# Refining a three-helix minibinder against a flavoprotein subunit, round by round

The target is the electron transfer flavoprotein subunit alpha/FixB family protein from Treponema.

Target sequence: MADRSSSTVIPTVQSAGLTVFHPSLAGNPHTAAVVLAAGRGLKTTACFEKMLTLADALQGQVVGTRGAVDMGWIPASREVGLSGLRLAPRIYFALGVSGANFHTIGMYRSKLIVAVNIEENARIFYMADYCICAEAETVLDGLLAALPGRTFQGTDKIETFLLTQLQAYPFRYNPVRKNE

Starting minibinder: SDEEDRREVFEPLKRLFGFDDGDEDELMRLYEFVEVLFRRAAPRVGDDPAFQRARAAFLRLKAR

A model of the two together, with the target as the first chain:
Amino acid sequence: MADRSSSTVIPTVQSAGLTVFHPSLAGNPHTAAVVLAAGRGLKTTACFEKMLTLADALQGQVVGTRGAVDMGWIPASREVGLSGLRLAPRIYFALGVSGANFHTIGMYRSKLIVAVNIEENARIFYMADYCICAEAETVLDGLLAALPGRTFQGTDKIETFLLTQLQAYPFRYNPVRKNE
Amino acid sequence: SDEEDRREVFEPLKRLFGFDDGDEDELMRLYEFVEVLFRRAAPRVGDDPAFQRARAAFLRLKAR
Repeated sequence: MADRSSSTVIPTVQSAGLTVFHPSLAGNPHTAAVVLAAGRGLKTTACFEKMLTLADALQGQVVGTRGAVDMGWIPASREVGLSGLRLAPRIYFALGVSGANFHTIGMYRSKLIVAVNIEENARIFYMADYCICAEAETVLDGLLAALPGRTFQGTDKIETFLLTQLQAYPFRYNPVRKNE
Repeated sequence: SDEEDRREVFEPLKRLFGFDDGDEDELMRLYEFVEVLFRRAAPRVGDDPAFQRARAAFLRLKAR
């Protein structure tokens, strides 16, 4: 019941539950090289938990839409957009994010924008460099299965992993080159 | 006029990108975002006459 006494710090209350403390929800999104963004298109908490597992393995930070806050997946302090966080990580990986409600205002400066959405006309695709039209859980399952089982040695390796593995899925548009 | 050009920017933004009536004032303050949106969307919707008119109106507002 009570902890033994002395050295245990109070766990974060945002997880309230059992064993749901994740490094990807505990760090600082403003300094993260890799950011994964959750949207309502994840559909279920179980799918969101797969994204947390991936984010931990990619040494990333998890953020999301207002919809993800409303689902209870992330705290309001991790909402991205007009009234939320404004980020520019090296990699912004948006899963099940529609691009509605000014979300893209919070992330459009990201160096590499990868978006997964089942809706072929999702608004996020207008901002993404890589536009994958697929079920987010299918993509998450594939990425989790392909993880190398060791810590990635730098953001270059994480980027290569993502772009290599995502070639297996249908692109809505060809990748857009930013500048020549 | 500036007011006509704002309308010409904002009406297509609503239709093509799903912004709503409450978004206009913030979008007009977010000049770089609108510029990036037009640049990134041009390969995909650049043939739409509404997009072309919005981009022209935006450039007029930018030039001031």

Every structure and every verdict on binding below is computed from modelled complexes; nothing has been measured.

## The start of helix 3 and the loop before it

Round 1 makes the mutation E32I. Binding is evaluated for E32I, which is predicted to hurt binding badly, so the starting design stays the running best. Binder residue E32 sits on helix 3, where it touches the target's Y108 and forms a salt bridge with the target's R109. With isoleucine, the model gives no reliable placement, so there are no new contacts to compare. A likely reason is charge: isoleucine cannot pair with R109.

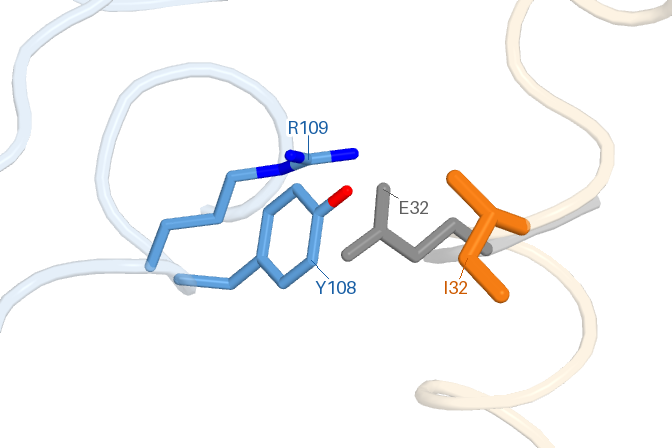
Close-up of E32I, with the old side chain in gray, the new one in orange and the target's Y108 and R109 in blue. Each close-up shows one of several predicted models, with close polar atoms joined by dashes; the text counts only contacts that most of the models share.

Round 2 takes the running best and applies L30F. Scoring of L30F against the target places it far below the running best, again as a prediction, and the mutation is dropped. L30 lies in the loop leading into helix 3 and rests against the target's I105. Phenylalanine is also nonpolar but larger, and the complex again cannot be modelled with confidence. The extra bulk may not fit here, though without a dependable structure the contacts cannot confirm it.

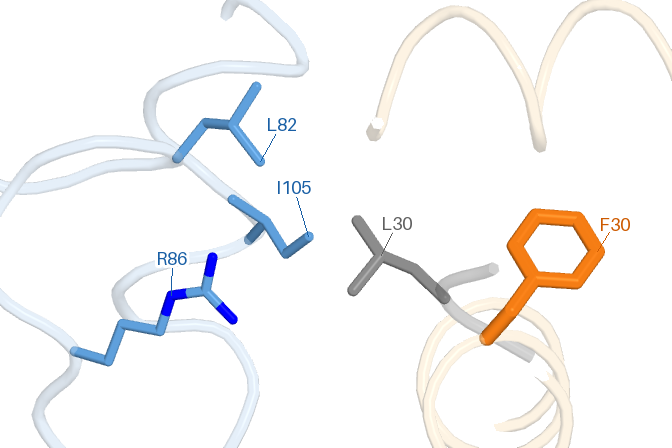
Close-up of L30F beside the target's L82, R86 and I105.

## Position 44 on helix 3

Round 3 tests R44K. If R44K is tested in the laboratory, it should come out far ahead of the running best, and it becomes the new one. The arginine's side chain hydrogen-bonds to the backbone of the target's F125 and lies against Y126 and Y173. The lysine keeps these contacts, also touches F125, and adds hydrogen bonds to the backbone of Y126 and A128. Both side chains are positively charged, so the gain probably comes from the wider set of polar contacts rather than from charge alone.

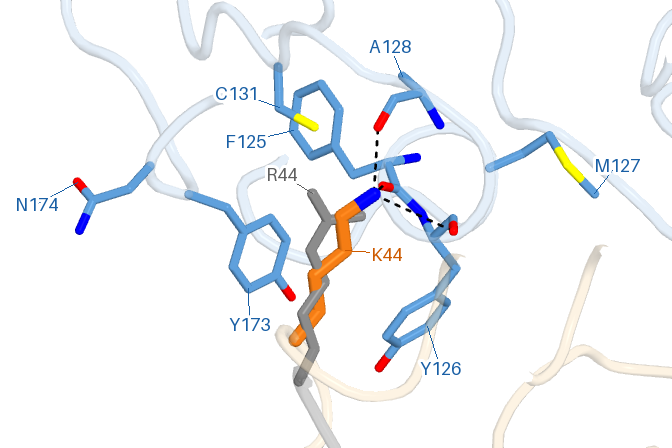
Close-up of R44K among target residues F125, Y126, M127, A128, C131, Y173 and N174.

## Position 33 on helix 3

Round 4 introduces F33M into the design that now carries K44. Binding is evaluated for F33M, which is predicted to hurt binding badly; the running best is unchanged. F33 sits against four target residues: T104, I105, Y108 and M127. Methionine keeps the first three but loses M127, and the binder's A41 lets go of the target's Y126. Methionine is nonpolar too, so the missing aromatic ring is a plausible cause.

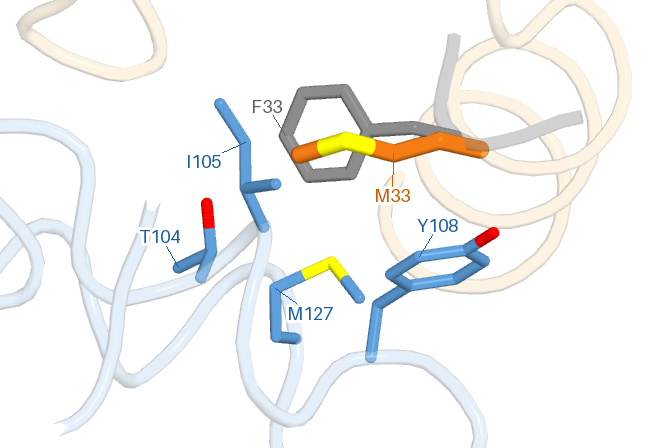
Close-up of F33M beside the target's T104, I105, Y108 and M127.

Round 5 replaces the same side chain with asparagine, F33N. Scoring of F33N against the target places it far below the running best by prediction, and F33 stays. Asparagine touches only I105 and Y108 on the target, giving up T104 and M127, and the A41 contact with Y126 goes as well. A small polar side chain probably offers too little nonpolar surface for this site.

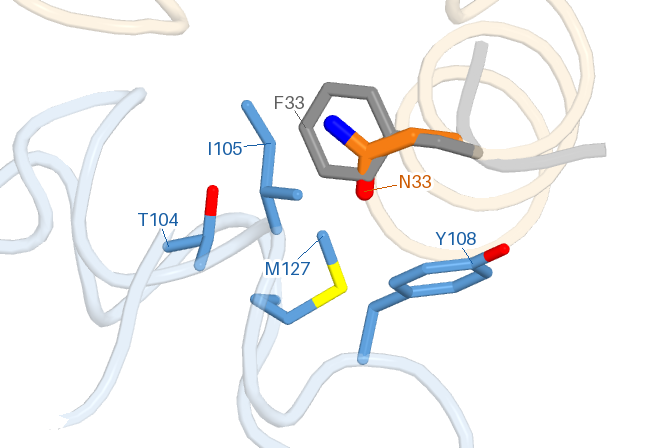
Close-up of F33N beside the target's T104, I105, Y108 and M127.

## The F19 loop and helix 2

Round 6 makes the mutation F19S. If F19S is tested, it should come out far behind the running best, so it is not kept. In the running best, F19, in the loop after helix 1, covers the target's N101 and F102. Serine holds no steady contact with the target. Elsewhere, the backbone of the binder's F17 gains a hydrogen bond to R123 and P43 reaches V176, while A41 loses Y126. The new contacts evidently don't compensate, probably because serine is too small and polar to replace the aromatic ring.

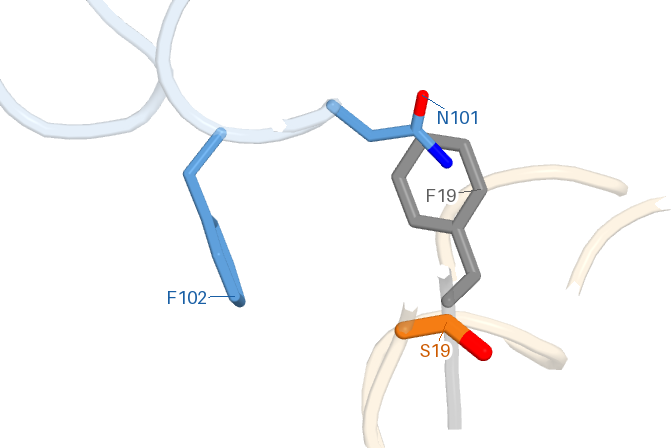
Close-up of F19S beside the target's N101 and F102.

Round 7 moves to helix 2 with E26F. Binding is evaluated for E26F, which is predicted to hurt binding, though less severely than the changes at F19 and F33; the running best stands. E26 touches the target's L82. Phenylalanine keeps that contact and adds F102 and I105. The contacts therefore don't explain the loss, and the round is a reminder that touching more of the target is not enough by itself.

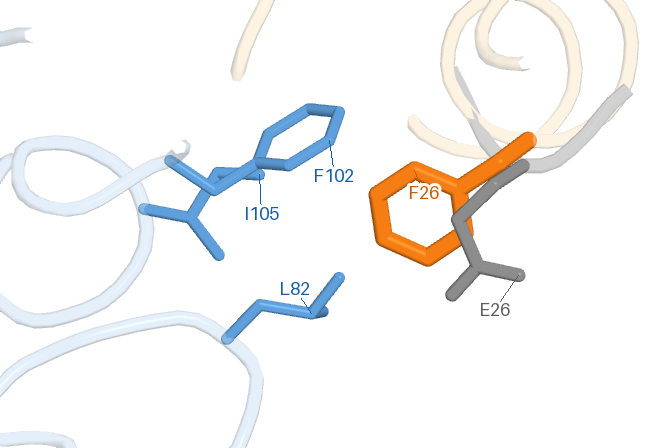
Close-up of E26F beside the target's L82, F102 and I105.

## Position 44 with other sites

Round 8 combines F17I+D23V+K44L. Scoring of the trio against the target places it far below the running best by prediction, and all three mutations are discarded. I17 still meets the target's Y126, and V23 still meets F102. L44, however, keeps only Y126 and loses every hydrogen bond K44 made. The binder also shifts on the target: D20 gains contacts with A100 and N101, and V45 loses Y126. The lost polar contacts at position 44 may contribute, but the round cannot separate the three mutations.

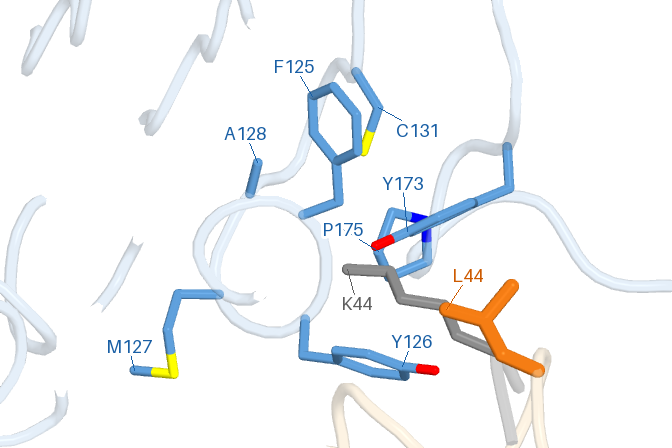
Close-up of K44L among target residues F125, Y126, M127, A128, C131, Y173 and P175.

Round 9 applies E26F+L30S+K44F. If this trio is tested, it should come out far behind the running best, and none of it is carried forward. F26 again touches L82, F102 and I105, S30 has no steady target contact, and F44 retains only Y126. The binder shifts once more. The backbones of R15 and L16 gain hydrogen bonds to R123, and that of F17 gains one to the backbone of N101, while E32 loses Y108, F33 loses M127 and V45 loses Y126. As in round 8, a nonpolar side chain at 44 cannot replace lysine's hydrogen bonds, but blame cannot be assigned to one mutation.

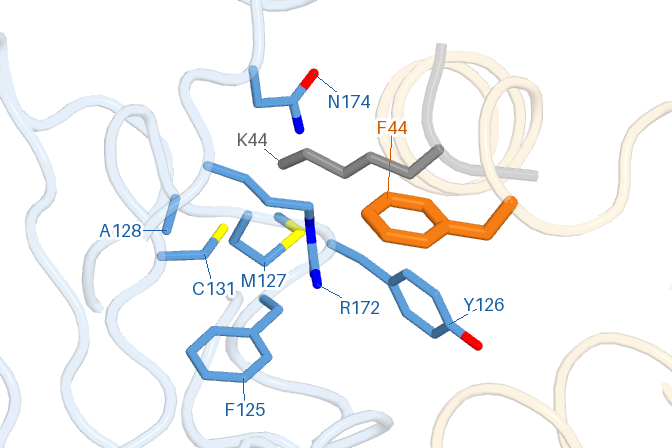
Close-up of K44F among target residues F125, Y126, M127, A128, C131, R172 and N174.

## Position 40 on helix 3

Round 10 tries R40K. Binding is evaluated for R40K, which is predicted to help binding, so K40 joins K44 in the running best. R40 forms a salt bridge with the target's D129, touches M127 and hydrogen-bonds to that residue's backbone. Lysine keeps the salt bridge and the M127 contact but loses the hydrogen bond. The retained positive charge fits a site facing an aspartate, yet the contacts don't show why lysine should be the better of the two.

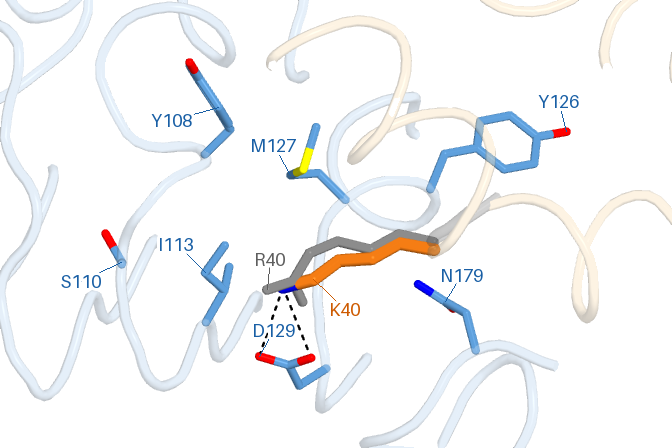
Close-up of R40K among target residues Y108, S110, I113, Y126, M127, D129 and N179.

## Positions 33 and 23 with their neighbors

Round 11 returns to position 33 with F33Y. Scoring of F33Y against the target places it below the running best by prediction, and F33 remains. Tyrosine keeps all four of phenylalanine's target contacts and adds a hydrogen bond to T104. The backbone of G18 also gains one to R123, and E32 gains one to Y108. Against that, A41 loses Y126 and K44 loses its hydrogen bond to the Y126 backbone. Those losses may matter, but the contacts give no clear explanation.

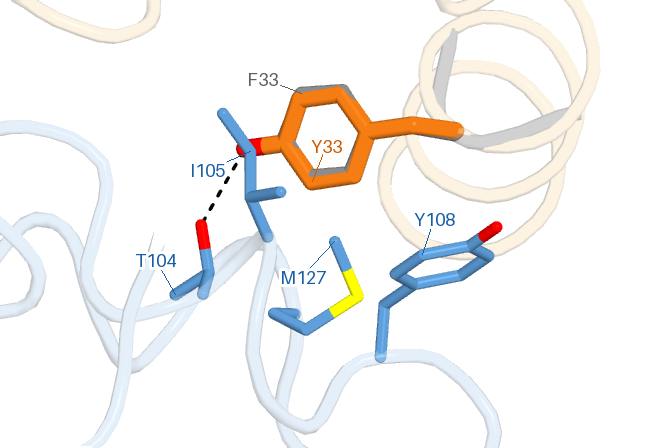
Close-up of F33Y beside the target's T104, I105, Y108 and M127.

Round 12 joins D23Q+L27A+F33Y. If the trio is tested, it should come out behind the running best, which is kept. Y33 makes the same contacts as in round 11, and E32 again hydrogen-bonds to Y108. Q23, in the loop before helix 2, only grazes N101 instead of resting on F102, while A27, on helix 2, loses F102 altogether. E26 also loses L82. Less nonpolar cover over F102 is a reasonable suspect, though the mutations are not separated.

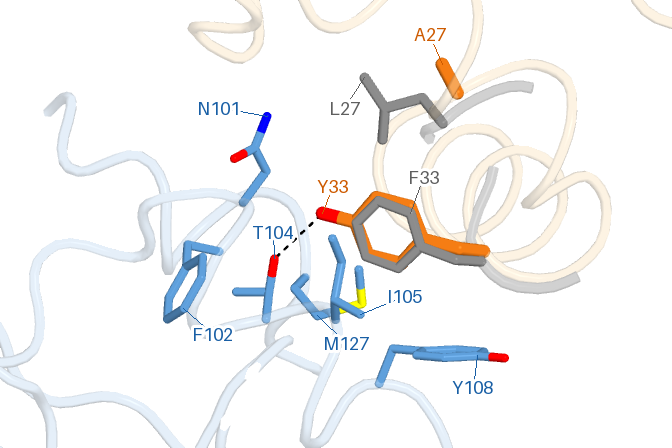
Close-up of F33Y and L27A beside the target's N101, F102, T104, I105, Y108 and M127.

Round 13 tests D23Q by itself. Binding is evaluated for D23Q, which is predicted to hurt binding, so D23 stays in the running best. Glutamine touches the target's F102 just as aspartate does, and the only listed loss is A41's contact with Y126. That is little to go on, and the contacts do not really account for the result.

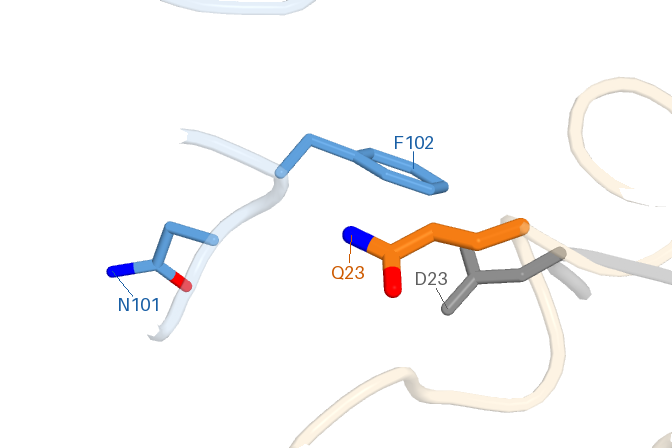
Close-up of D23Q beside the target's N101 and F102.

Round 14 brings together D23Q+L30H+F33Y. Scoring of the trio against the target places it above the running best by prediction, and all three mutations are carried forward. Q23 now hydrogen-bonds to N101 while still touching F102. H30 keeps leucine's contact with I105. Y33 gives up M127 but gains F102, along with hydrogen bonds to T104 and to the backbone of I105. L16 also gains Y126, E26 gains F102, and the backbones of F17 and N101 pair, while L37 loses M127 and K44 loses its bond to the Y126 backbone. D23Q and F33Y each fall short alone, so the benefit seems to depend on the combination; L30H has no solo test.

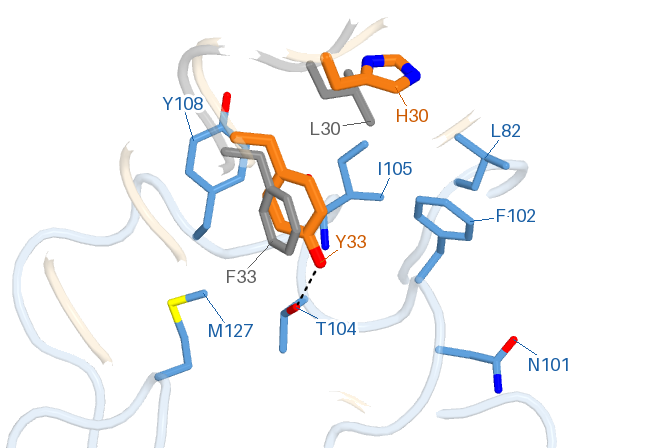
Close-up of F33Y and L30H among target residues L82, N101, F102, T104, I105, Y108 and M127.

## Position 19 again

Round 15 makes the mutation F19K. If F19K is tested, it should come out far behind the running best, and F19 is retained. Lysine leaves N101 and F102 and only grazes the target's R123. D20 gains hydrogen bonds to N101, and the backbone of F17 gains one to R123 but loses its pairing with N101; L16 loses Y126 and Q23 loses its bond to N101. Lysine's positive charge is a poor substitute for an aromatic ring, particularly near an arginine.

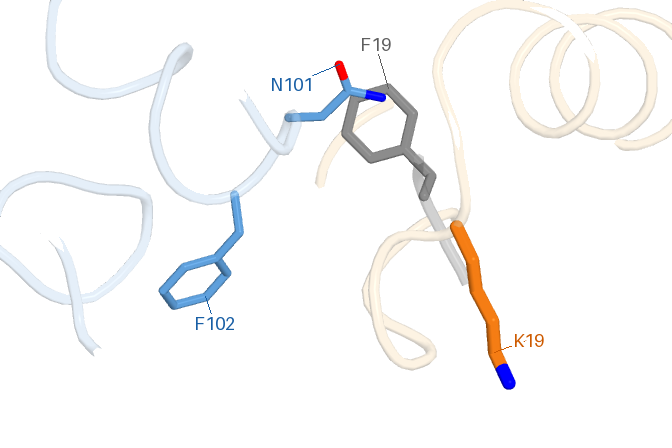
Close-up of F19K beside the target's N101 and F102.

## The whole interface

The best design overall is the one from round 14. It carries D23Q, L30H, F33Y, R40K and R44K, and is predicted to bind far better than the start.

Best design: SDEEDRREVFEPLKRLFGFDDGQEDELMRHYEYVEVLFRKAAPKVGDDPAFQRARAAFLRLKAR

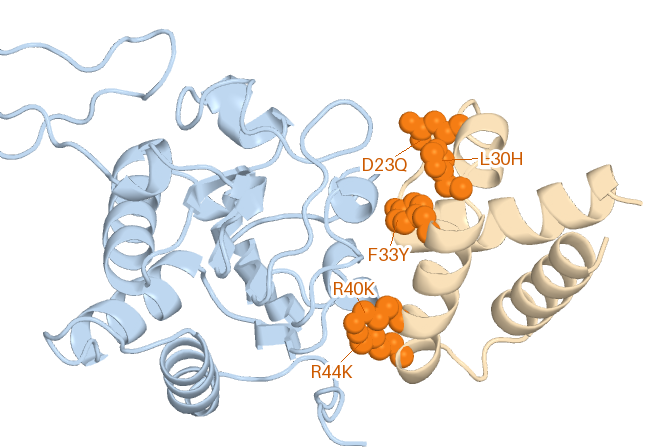
The whole complex, with the target in pale blue, the binder in pale orange and the side chains that differ from the start as orange spheres.

## What this target wants from a binder

The predictions favor an aromatic side chain at binder position 19, over the target's N101 and F102; serine and lysine both fail there. Position 33, facing T104, I105 and Y108, also favors an aromatic ring over methionine or asparagine. Phenylalanine does better than tyrosine when that is the only change, but tyrosine succeeds alongside Q23 and H30.

Helix 3 needs charge in the right places. Position 44 favors lysine, which hydrogen-bonds to the target's backbone around F125 and A128; leucine and phenylalanine appear there only in combinations that fail. Position 40 favors a positive charge opposite D129, with lysine ahead of arginine. Position 32 favors an acid opposite R109.

Some lessons remain tentative. Phenylalanine is best avoided at positions 26 and 30, although only a general concern about bulk, not a contact, speaks against it at 30. Histidine at 30 and glutamine at 23 are supported only as part of the round 14 trio, and trimming L27 is discouraged only by a combined test. Above all, the predictions warn against judging a mutation by its number of contacts, or assuming that one which fails alone will fail in company.